# Antibody design against a Piscirickettsiaceae PAS sensor domain-containing protein

Target sequence: MKDSKLRFATLLQLVENAQDGITVAEKEDQDTILIYVNPAFEKLTGYASEEILYQDCRFLQGDDTDSNAVKLVREAIATNQPVRTILKNYRKDGCAFWNELSITPFYDEVDRRQYYIGIQKNVTEVVELRQQLEAAQSKIEQLEAQQLK

Starting Fv, with VH and VL each numbered sequentially: VH: EVQLQESGPSLVKPSQTLSLTCSVTGDSVTSHLWSWIRKFPGNKLEYMGYITRNGFTYYHPSLKSRISITRDTSKNQYYLQLNSVTTEDTATYYCARILSGYWGQGTSVTVSS VL: DIVLTQSPATLSVTPGDSVSLSCRASQSIRKQLHWYQQKSHESPRLLIKYVSESLSGIPSRFSGSGSGTDFTLSINSVETEDFGMYFCQQNFLRDMTFGGGTKLEIK

Co-folded model of the target and the binder:
């Protein structure tokens, strides 16, 4: 009857071999703390799991991280609602990248604990191309306005 | 209501082992990350280490050779053991659920002959 | 180890004054900086976490700012119950440390 279910070992390999960052966090009052990160997250951020477990992911944020996006994530966690937003994050070496962060709350009835599954996708190239397109469009509009005079 | 209470000796002789107990009420010792912090004379605070929900420990490198943090889930307690103490270990010791800002009242320990 | 340097070591003020307490990190800790108050014979009290997030029940006269290496706790119109020690604490990665403290005392 449940012959389509994947083995636990296979499920673990799916997470470990995913190309996007995968994290699991648990709730600590109003905060979340990491209990798992996959290898793709380590590669994306430059941090080894041993140095970042049991910390909130806010260590990735910098001075210029968008406060509205941060607020959306905080509100979603406080209300246990899913959220997807794009954040500017910083690697261990200080290089910036754009992280498309998806957080899905999950309550485990067996553990009786609230978990948060995070997916992190590097969207730096897409964000930068979008910014270049917007700059080009603004320049075209500026030049056209000058010609009408 | 979460409450933490430290207990143990107030006087320990040099070279002995300091053993402290944190009794937790209003929460389970297996539900959060639990820490030990100490405050020296002169108001300097030192983060000593923690034990996680799953029983993994972290110790500050300056203490790593002398410190042990353990727990007993049946008593809902966690413990600090600091070996080979010196007078420099004289401090007020706190247990804490530090990520949430819950601290015990602290227990003063003097290391003296 | 990430060293947190607090200045000044002692700050003498009259109730009603507004003050700023400084905390500087020896390397970037992003926004992983928290502020505690400790009054005589009391346990430390968490005031602000992650630079600027006030805990429930903390008076609005307390505020925090900064990022990277330079952080400030501001107290607008100091009240008599505010005198005591103030500590910054960082938890960037596993290197959890405290600053040396600033004593806020009555002039």
């Amino acid at each position: 009857m449940k012959d389509s279910k994947l083995r636990f070992a296979t499920l673990l390999q799916l997470v470990e071999n995913a190309q996007d960052g995968i994290t699991v966090a648990e709730k600590e009052d109003q905060d979340t703390i990491l209990i798992y990160v996959n290898p793709a997250f380590e590669k994306l951020t430059g941090y080894a799991s041993e140095e970042i477990l049991y910390q909130d992911c806010r260590f990735l944020q910098g001075d210029d991280t968008d406060s509205n996006a941060v607020k959306l994530v905080r509100e979603a966690i406080a209300t246990n609602q899913p959220v997807r937003t794009i954040l500017k994050n910083y690697r261990k070496d200080g290089c910036a990248f754009w992280n498309e962060l998806s957080i899905t709350p999950f309550y485990d009835e067996v553990d009786r604990r609230q978990y948060y599954i995070g997916i992190q996708k590097n969207v730096t190239e897409v964000v930068e191309l979008r910014q270049q397109l917007e700059a080009a469009q603004s320049k075209i509009e500026q030049l056209e306005a000058q010609q009408l005079k | 209501e979460v409450q933490l209470q430290e207990s143990g000796p107030s006087l320990v002789k040099p070279s002995q082992t300091l053993s402290l107990t944190c009794s937790v009420t209003g929460d389970s010792v297996t539900s959060h990350l639990w820490s030990w912090i100490r405050k020296f004379p002169g108001n300097k605070l030192e983060y000593m280490g923690y034990i996680t929900r799953n029983g993994f420990t972290y110790y500050h490198p300056s203490l790593k050779s002398r410190i042990s943090i353990t727990r007993d889930t049946s008593k809902n307690q966690y413990y600090l053991q600091l070996n080979s103490v010196t007078t420099e270990d004289t401090a007020t010791y706190y247990c804490a659920r530090i990520l949430s800002g819950y601290w015990g009242q602290g227990t003063s320990v003097t290391v003296s002959s | 180890d990430i060293v947190l340097t607090q200045s000044p070591a002692t700050l003498s003020v009259t109730p009603g004054d507004s003050v700023s307490l400084s905390c500087r990190a020896s390397q970037s800790i992003r926004k992983q900086l928290h502020w505690y108050q400790q009054k005589s014979h009391e346990s430390p009290r968490l005031l602000i976490k992650y630079v600027s997030e006030s805990l429930s029940g903390i008076p609005s006269r307390f505020s925090g700012s900064g990022s990277g290496t330079d952080f400030t706790l501001s107290i607008n119109s100091v009240e008599t119950e505010d005198f005591g020690m103030y500590f910054c604490q960082q938890n960037f990665l596993r290197d959890m440390t405290f600053g040396g403290g600033t004593k806020l005392e009555i002039k």

None of these antibodies has been made or assayed, and all structures and binding effects are computed predictions.

## The VH loops at target Glu28 and Asp29

Round 1 is VH Ser100→Gly + Gly101→Ser, in CDR-H3. Ser100 hydrogen-bonds to target Glu28 and Asp29, while Gly101 has no lasting contact. The pair is predicted to boost binding and becomes the parent. Ser101 takes over the bond to Asp29, and VH His32 gains one to Glu28. Moving the hydroxyl along the loop may suit these acids better, though neither replacement is tried alone.

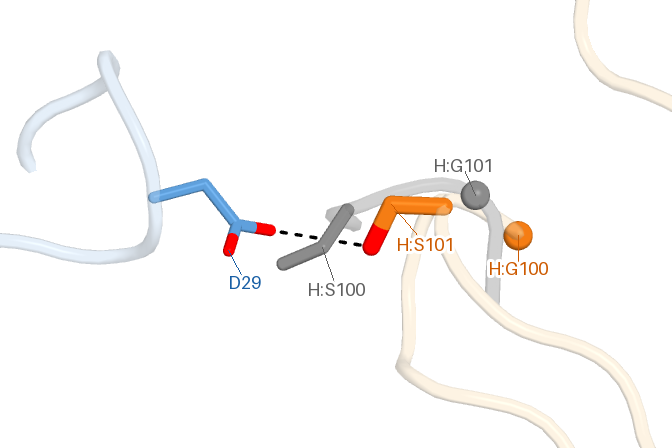
VH Ser100→Gly + Gly101→Ser near target Asp29, with the old binder overlaid on the new pose, old side chains gray, new ones orange and target residues blue. Dashes in these pictures mark polar contacts in a single prediction; the text goes by what most predictions agree on, which may be fewer bonds.

Round 2 makes VH Leu33→Asn + Thr52→Ile. In CDR-H1, Leu33 lies against target Ile33 and Tyr54, and Thr52 of CDR-H2 also touches Tyr54. The result is expected to be a stronger binder, so both are kept. Asn33 hydrogen-bonds to target Glu28 through its side chain and backbone, while Ile52 stays on Tyr54. An amide probably serves the carboxylate better than a hydrocarbon can.

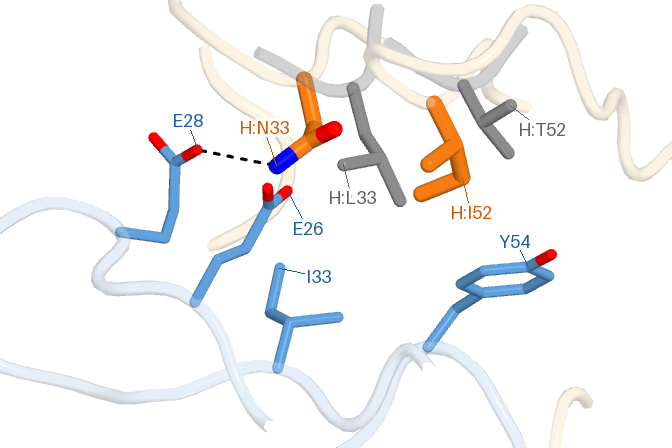
VH Leu33→Asn + Thr52→Ile with target Glu26, Glu28, Ile33 and Tyr54.

Round 3 tries VH Leu99→Phe, where the CDR-H3 leucine rests on target Glu28 and Asp31. This is predicted to boost binding and is carried forward. The ring keeps those contacts and reaches target Ile33. The added nonpolar packing seems to outweigh the loss of the hydrogen bond from VH Ser101 to target Asp29.

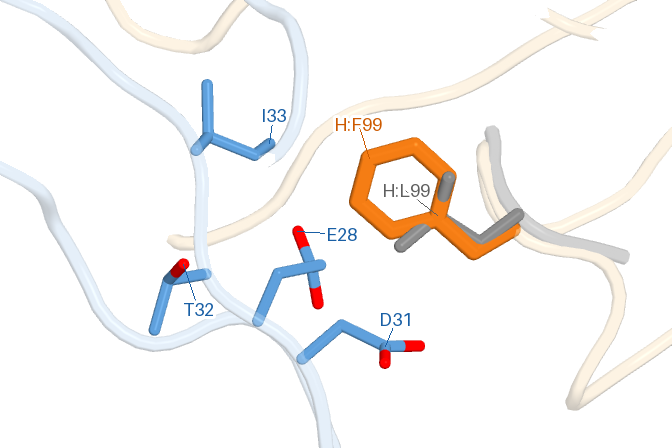
VH Leu99→Phe with target Glu28, Asp31, Thr32 and Ile33.

Round 4 combines VH Ser101→Lys + VL Tyr50→Asn. The serine sits against target Asp29, and the CDR-L2 tyrosine covers target Asp56 and Arg58. The variant is expected to be a weaker binder, and the parent stays. Lys101 touches Asp29 without forming a salt bridge, and Asn50 only grazes the surface. Losing the ring's coverage is a plausible cause, but the lysine may contribute.

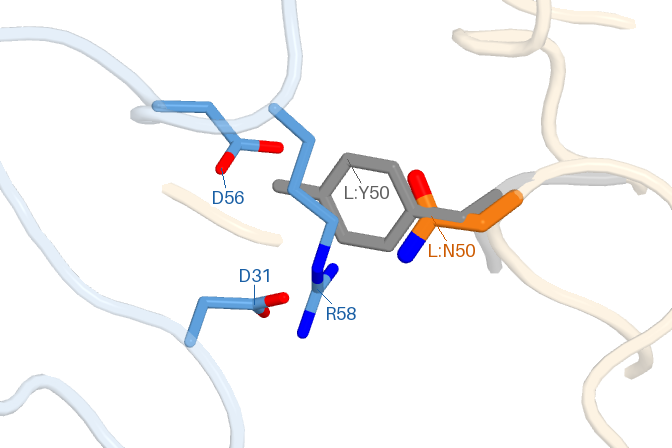
VL Tyr50→Asn with target Asp31, Asp56 and Arg58.

## CDR-H2 and its neighbors around target Tyr54

Round 5 is VH Asn54→Leu, at a residue that touches and hydrogen-bonds to target Tyr54. Predicted binding is about the same, so the parent is retained. Leu54 makes no stable contact, which suggests that the asparagine's bond is dispensable.

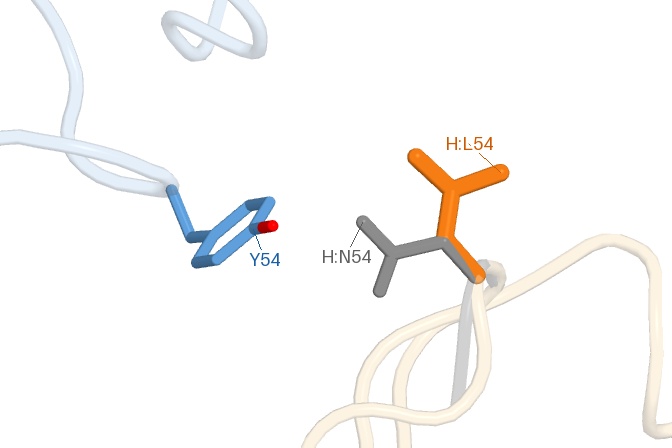
VH Asn54→Leu beside target Tyr54.

Round 6 pairs VH Asn54→Gln + Tyr102→Phe. Asn54 is bonded to target Tyr54, and Tyr102 of CDR-H3 leans on target Asp29. Little change in binding is expected, and neither is adopted. Gln54 still touches Tyr54 but bonds to target Glu26, while Phe102 hardly reaches Asp29. These shifts may be minor, or they may cancel.

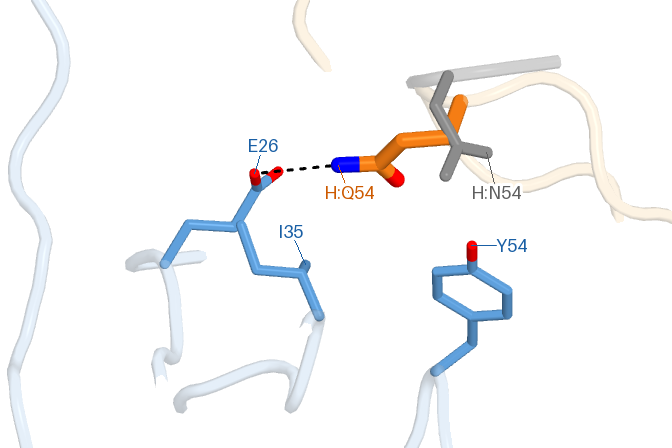
VH Asn54→Gln with target Glu26, Ile35 and Tyr54.

## Contacts in both chains, from target Glu26 to Phe59

Round 7 introduces VH Phe99→His + VL Phe92→Val. The VH ring contacts target Glu28, Asp31 and Ile33, and the CDR-L3 ring meets target Phe59. Together they are predicted to diminish binding sharply and are dropped. His99 loses Glu28, and Val92 leaves Phe59, merely brushing target Gln55. Both sites give up nonpolar surface, and either could account for the loss.

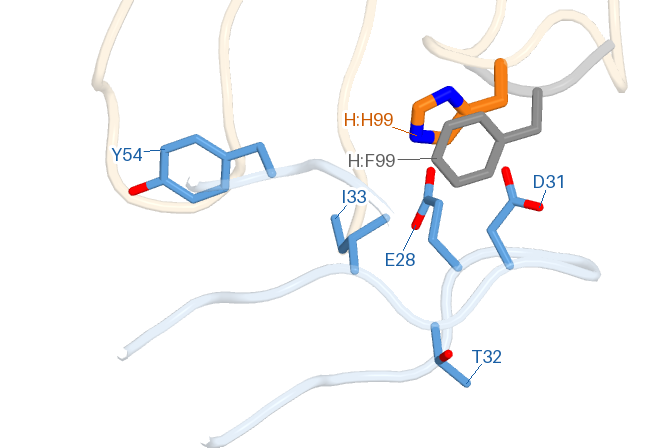
VH Phe99→His with target Glu28, Asp31, Thr32, Ile33 and Tyr54.

Round 8 makes VH Asn33→Gln + Arg53→Ser. Asn33 bonds to target Glu28. Arg53, in CDR-H2, forms a salt bridge with target Glu26, bonds to Tyr115 and lies against the like-charged Arg113. A much weaker binder is expected, so the parent stands. Gln33 loses the bonds to Glu28, and Ser53 keeps only a hydrogen bond to Glu26. The longer amide may fit poorly, and serine cannot supply arginine's charge.

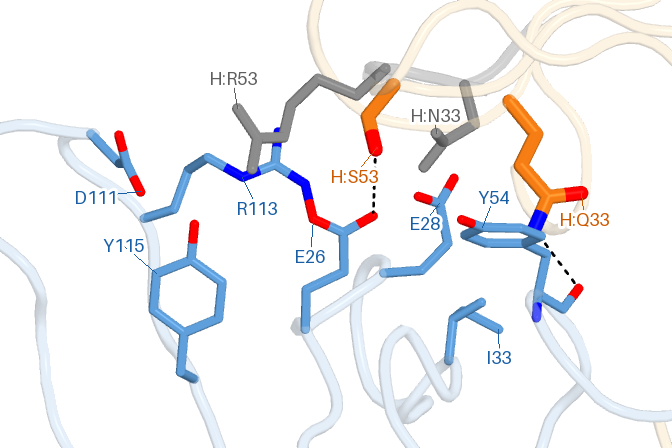
VH Asn33→Gln + Arg53→Ser with target Glu26, Glu28, Tyr54, Arg113 and Tyr115.

Round 9 tests VH Asn54→Gly + VL Arg30→Lys. Asn54 contacts target Tyr54, while Arg30 of CDR-L1 hydrogen-bonds to target Tyr47 and the backbone of Phe59, Tyr90 and Arg91. The combination is predicted to diminish binding and is set aside. Gly54 loses contact, and Lys30 retains only the Phe59 bond. Since leucine at VH 54 loses contact without penalty, the likelier cause is that lysine cannot reproduce the guanidinium's spread of hydrogen bonds.

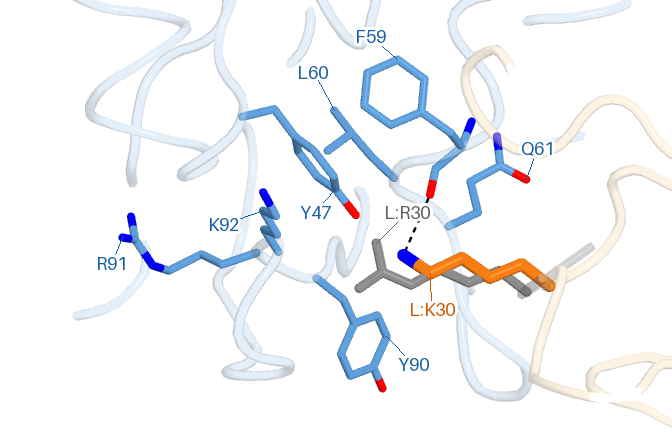
VL Arg30→Lys with target Tyr47, Phe59, Gln61, Tyr90 and Arg91.

Round 10 is VH Asn33→Leu alone, restoring the starting residue in place of the amide bonded to target Glu28. This is expected to be a far weaker binder and is not kept. Leucine makes only glancing contacts, and VH Arg97 no longer presses against target Glu28 and Asp29. The result isolates the value of Asn33. Taken with round 8, it suggests that both short reach and hydrogen bonding matter.

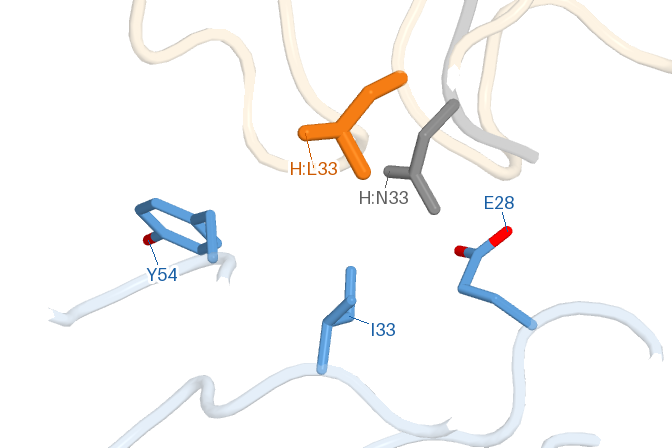
VH Asn33→Leu with target Glu28, Ile33 and Tyr54.

Round 11 tries VH Tyr50→Phe, at a CDR-H2 residue that scarcely meets target Tyr54. The replacement is predicted to leave binding essentially unchanged, and the parent remains. Phe50 settles against Tyr54, while VL Arg94 loses contacts with target Glu50 and Leu53. The hydroxyl appears to add little overall.

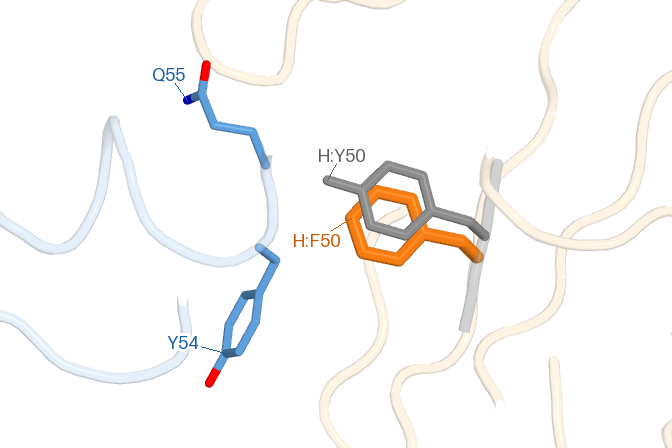
VH Tyr50→Phe with target Tyr54 and Gln55.

## CDR-L1, CDR-L3 and accompanying VH sites

Round 12 combines VL Arg30→Asp + Arg94→Leu. Arg30 holds its network around target Tyr47, Phe59, Tyr90 and Arg91, and Arg94 of CDR-L3 bonds to the backbone of target Glu50 and Leu53. The pair is predicted to diminish binding greatly and is discarded. Asp30 loses the network and sits near target Asp63, where repulsion is likely. Leu94 touches target Glu51 but has no side-chain donor for the backbone. Both may contribute to the loss.

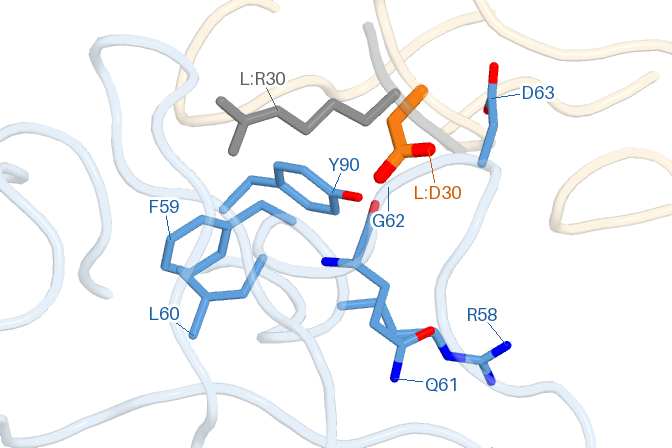
VL Arg30→Asp with target Arg58, Phe59, Gln61, Asp63 and Tyr90.

Round 13 makes VL Gln32→Asn + Arg94→Gln. Gln32, in CDR-L1, rests on target Phe59, and Arg94 bonds to the target backbone at Glu50 and Leu53. An equally strong binder is expected, roughly, and the parent is unchanged. Asn32 still reaches Phe59, and Gln94 preserves the backbone bonds. A neutral donor therefore seems sufficient at VL 94.

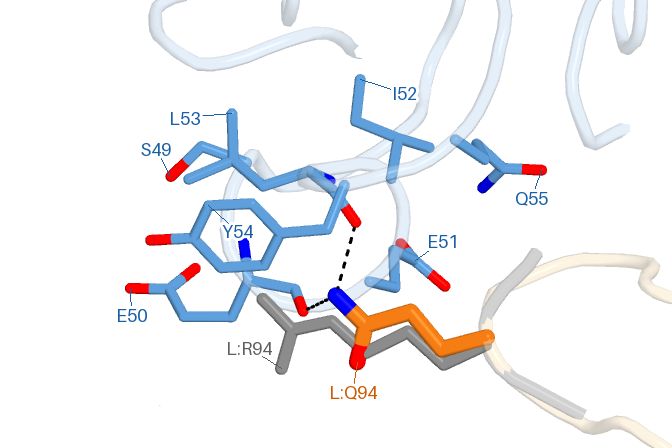
VL Arg94→Gln with target Glu50, Glu51, Leu53 and their neighbors.

Round 14 is VH Arg53→Ile + VL Leu93→Phe. Arg53 engages target Glu26, Arg113 and Tyr115. Leu93, in CDR-L3, touches target Tyr47 and bonds through its backbone to Gln55. The variant is expected to be a weaker binder and is passed over. Ile53 keeps only the Arg113 contact, while Phe93 meets Tyr47 and Glu51 but loses the Gln55 bond. The missing salt bridge, also absent in round 8, is a possible cause, though neither round isolates it.

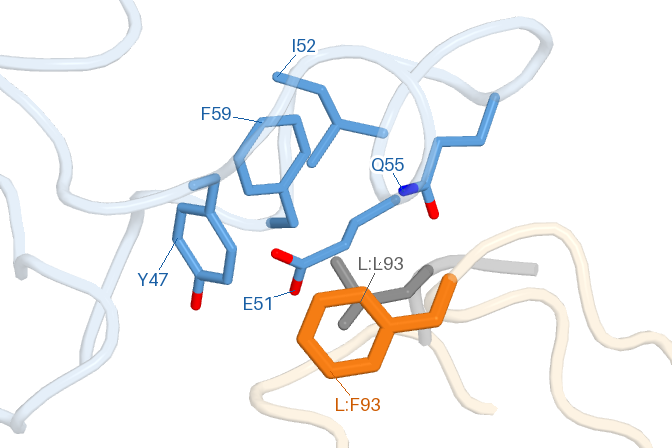
VL Leu93→Phe with target Tyr47, Glu51, Ile52, Gln55 and Phe59.

Round 15 pairs VH Asn54→Ser + Phe99→Leu. Asn54 bonds to target Tyr54, and Phe99 spans target Glu28, Asp31 and Ile33. These replacements are predicted to diminish binding steeply, so the parent is kept. Ser54 is almost clear of Tyr54, and Leu99 only skims Asp31. Round 3 points to the lost ring as the main cause, although a cost from serine cannot be excluded.

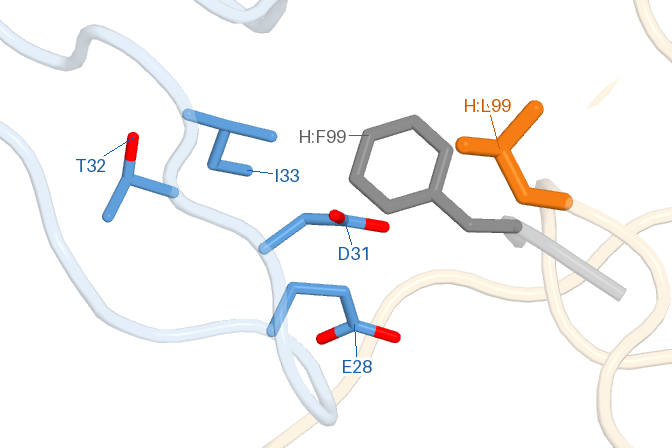
VH Phe99→Leu with target Glu28, Asp31, Thr32 and Ile33.

## The resulting interface

The best design is the parent from round 3, carrying VH Leu33→Asn + Thr52→Ile + Leu99→Phe + Ser100→Gly + Gly101→Ser. It is expected to be a much stronger binder than the starting Fv, and its interface is modelled with confidence.

Final sequence: VH: EVQLQESGPSLVKPSQTLSLTCSVTGDSVTSHNWSWIRKFPGNKLEYMGYIIRNGFTYYHPSLKSRISITRDTSKNQYYLQLNSVTTEDTATYYCARIFGSYWGQGTSVTVSS VL: DIVLTQSPATLSVTPGDSVSLSCRASQSIRKQLHWYQQKSHESPRLLIKYVSESLSGIPSRFSGSGSGTDFTLSINSVETEDFGMYFCQQNFLRDMTFGGGTKLEIK

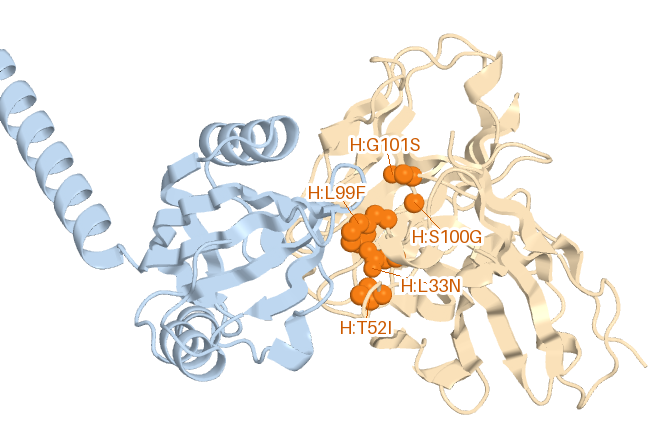
The whole final complex, with the target pale blue, the binder pale orange and side chains that differ from the start as orange spheres.

The predictions most clearly favor a short amide, Asn, at VH 33 to bond with target Glu28, and a nonpolar ring, Phe, at VH 99 to cover target Glu28, Asp31 and Ile33. These sit alongside the salt bridges from VH Arg97 to target Glu28 and Asp29, and the favored VH Gly100 and Ser101 pair.

Evidence from paired replacements also favors arginine at VL 30 for the target backbone at Phe59, Tyr90 and Arg91, and at VH 53 for target Glu26. It likewise supports aromatic rings at VL 50, against target Asp56 and Arg58, and at VL 92, against target Phe59. There appears to be latitude for Leu or Gln at VH 54, Phe at VH 50 and 102, Asn at VL 32 and Gln at VL 94.

The predictions argue against leucine or a longer amide at VH 33, smaller side chains at VH 99, and lysine or an acid at VL 30, where charge alone seems insufficient and a negative charge faces target Asp63.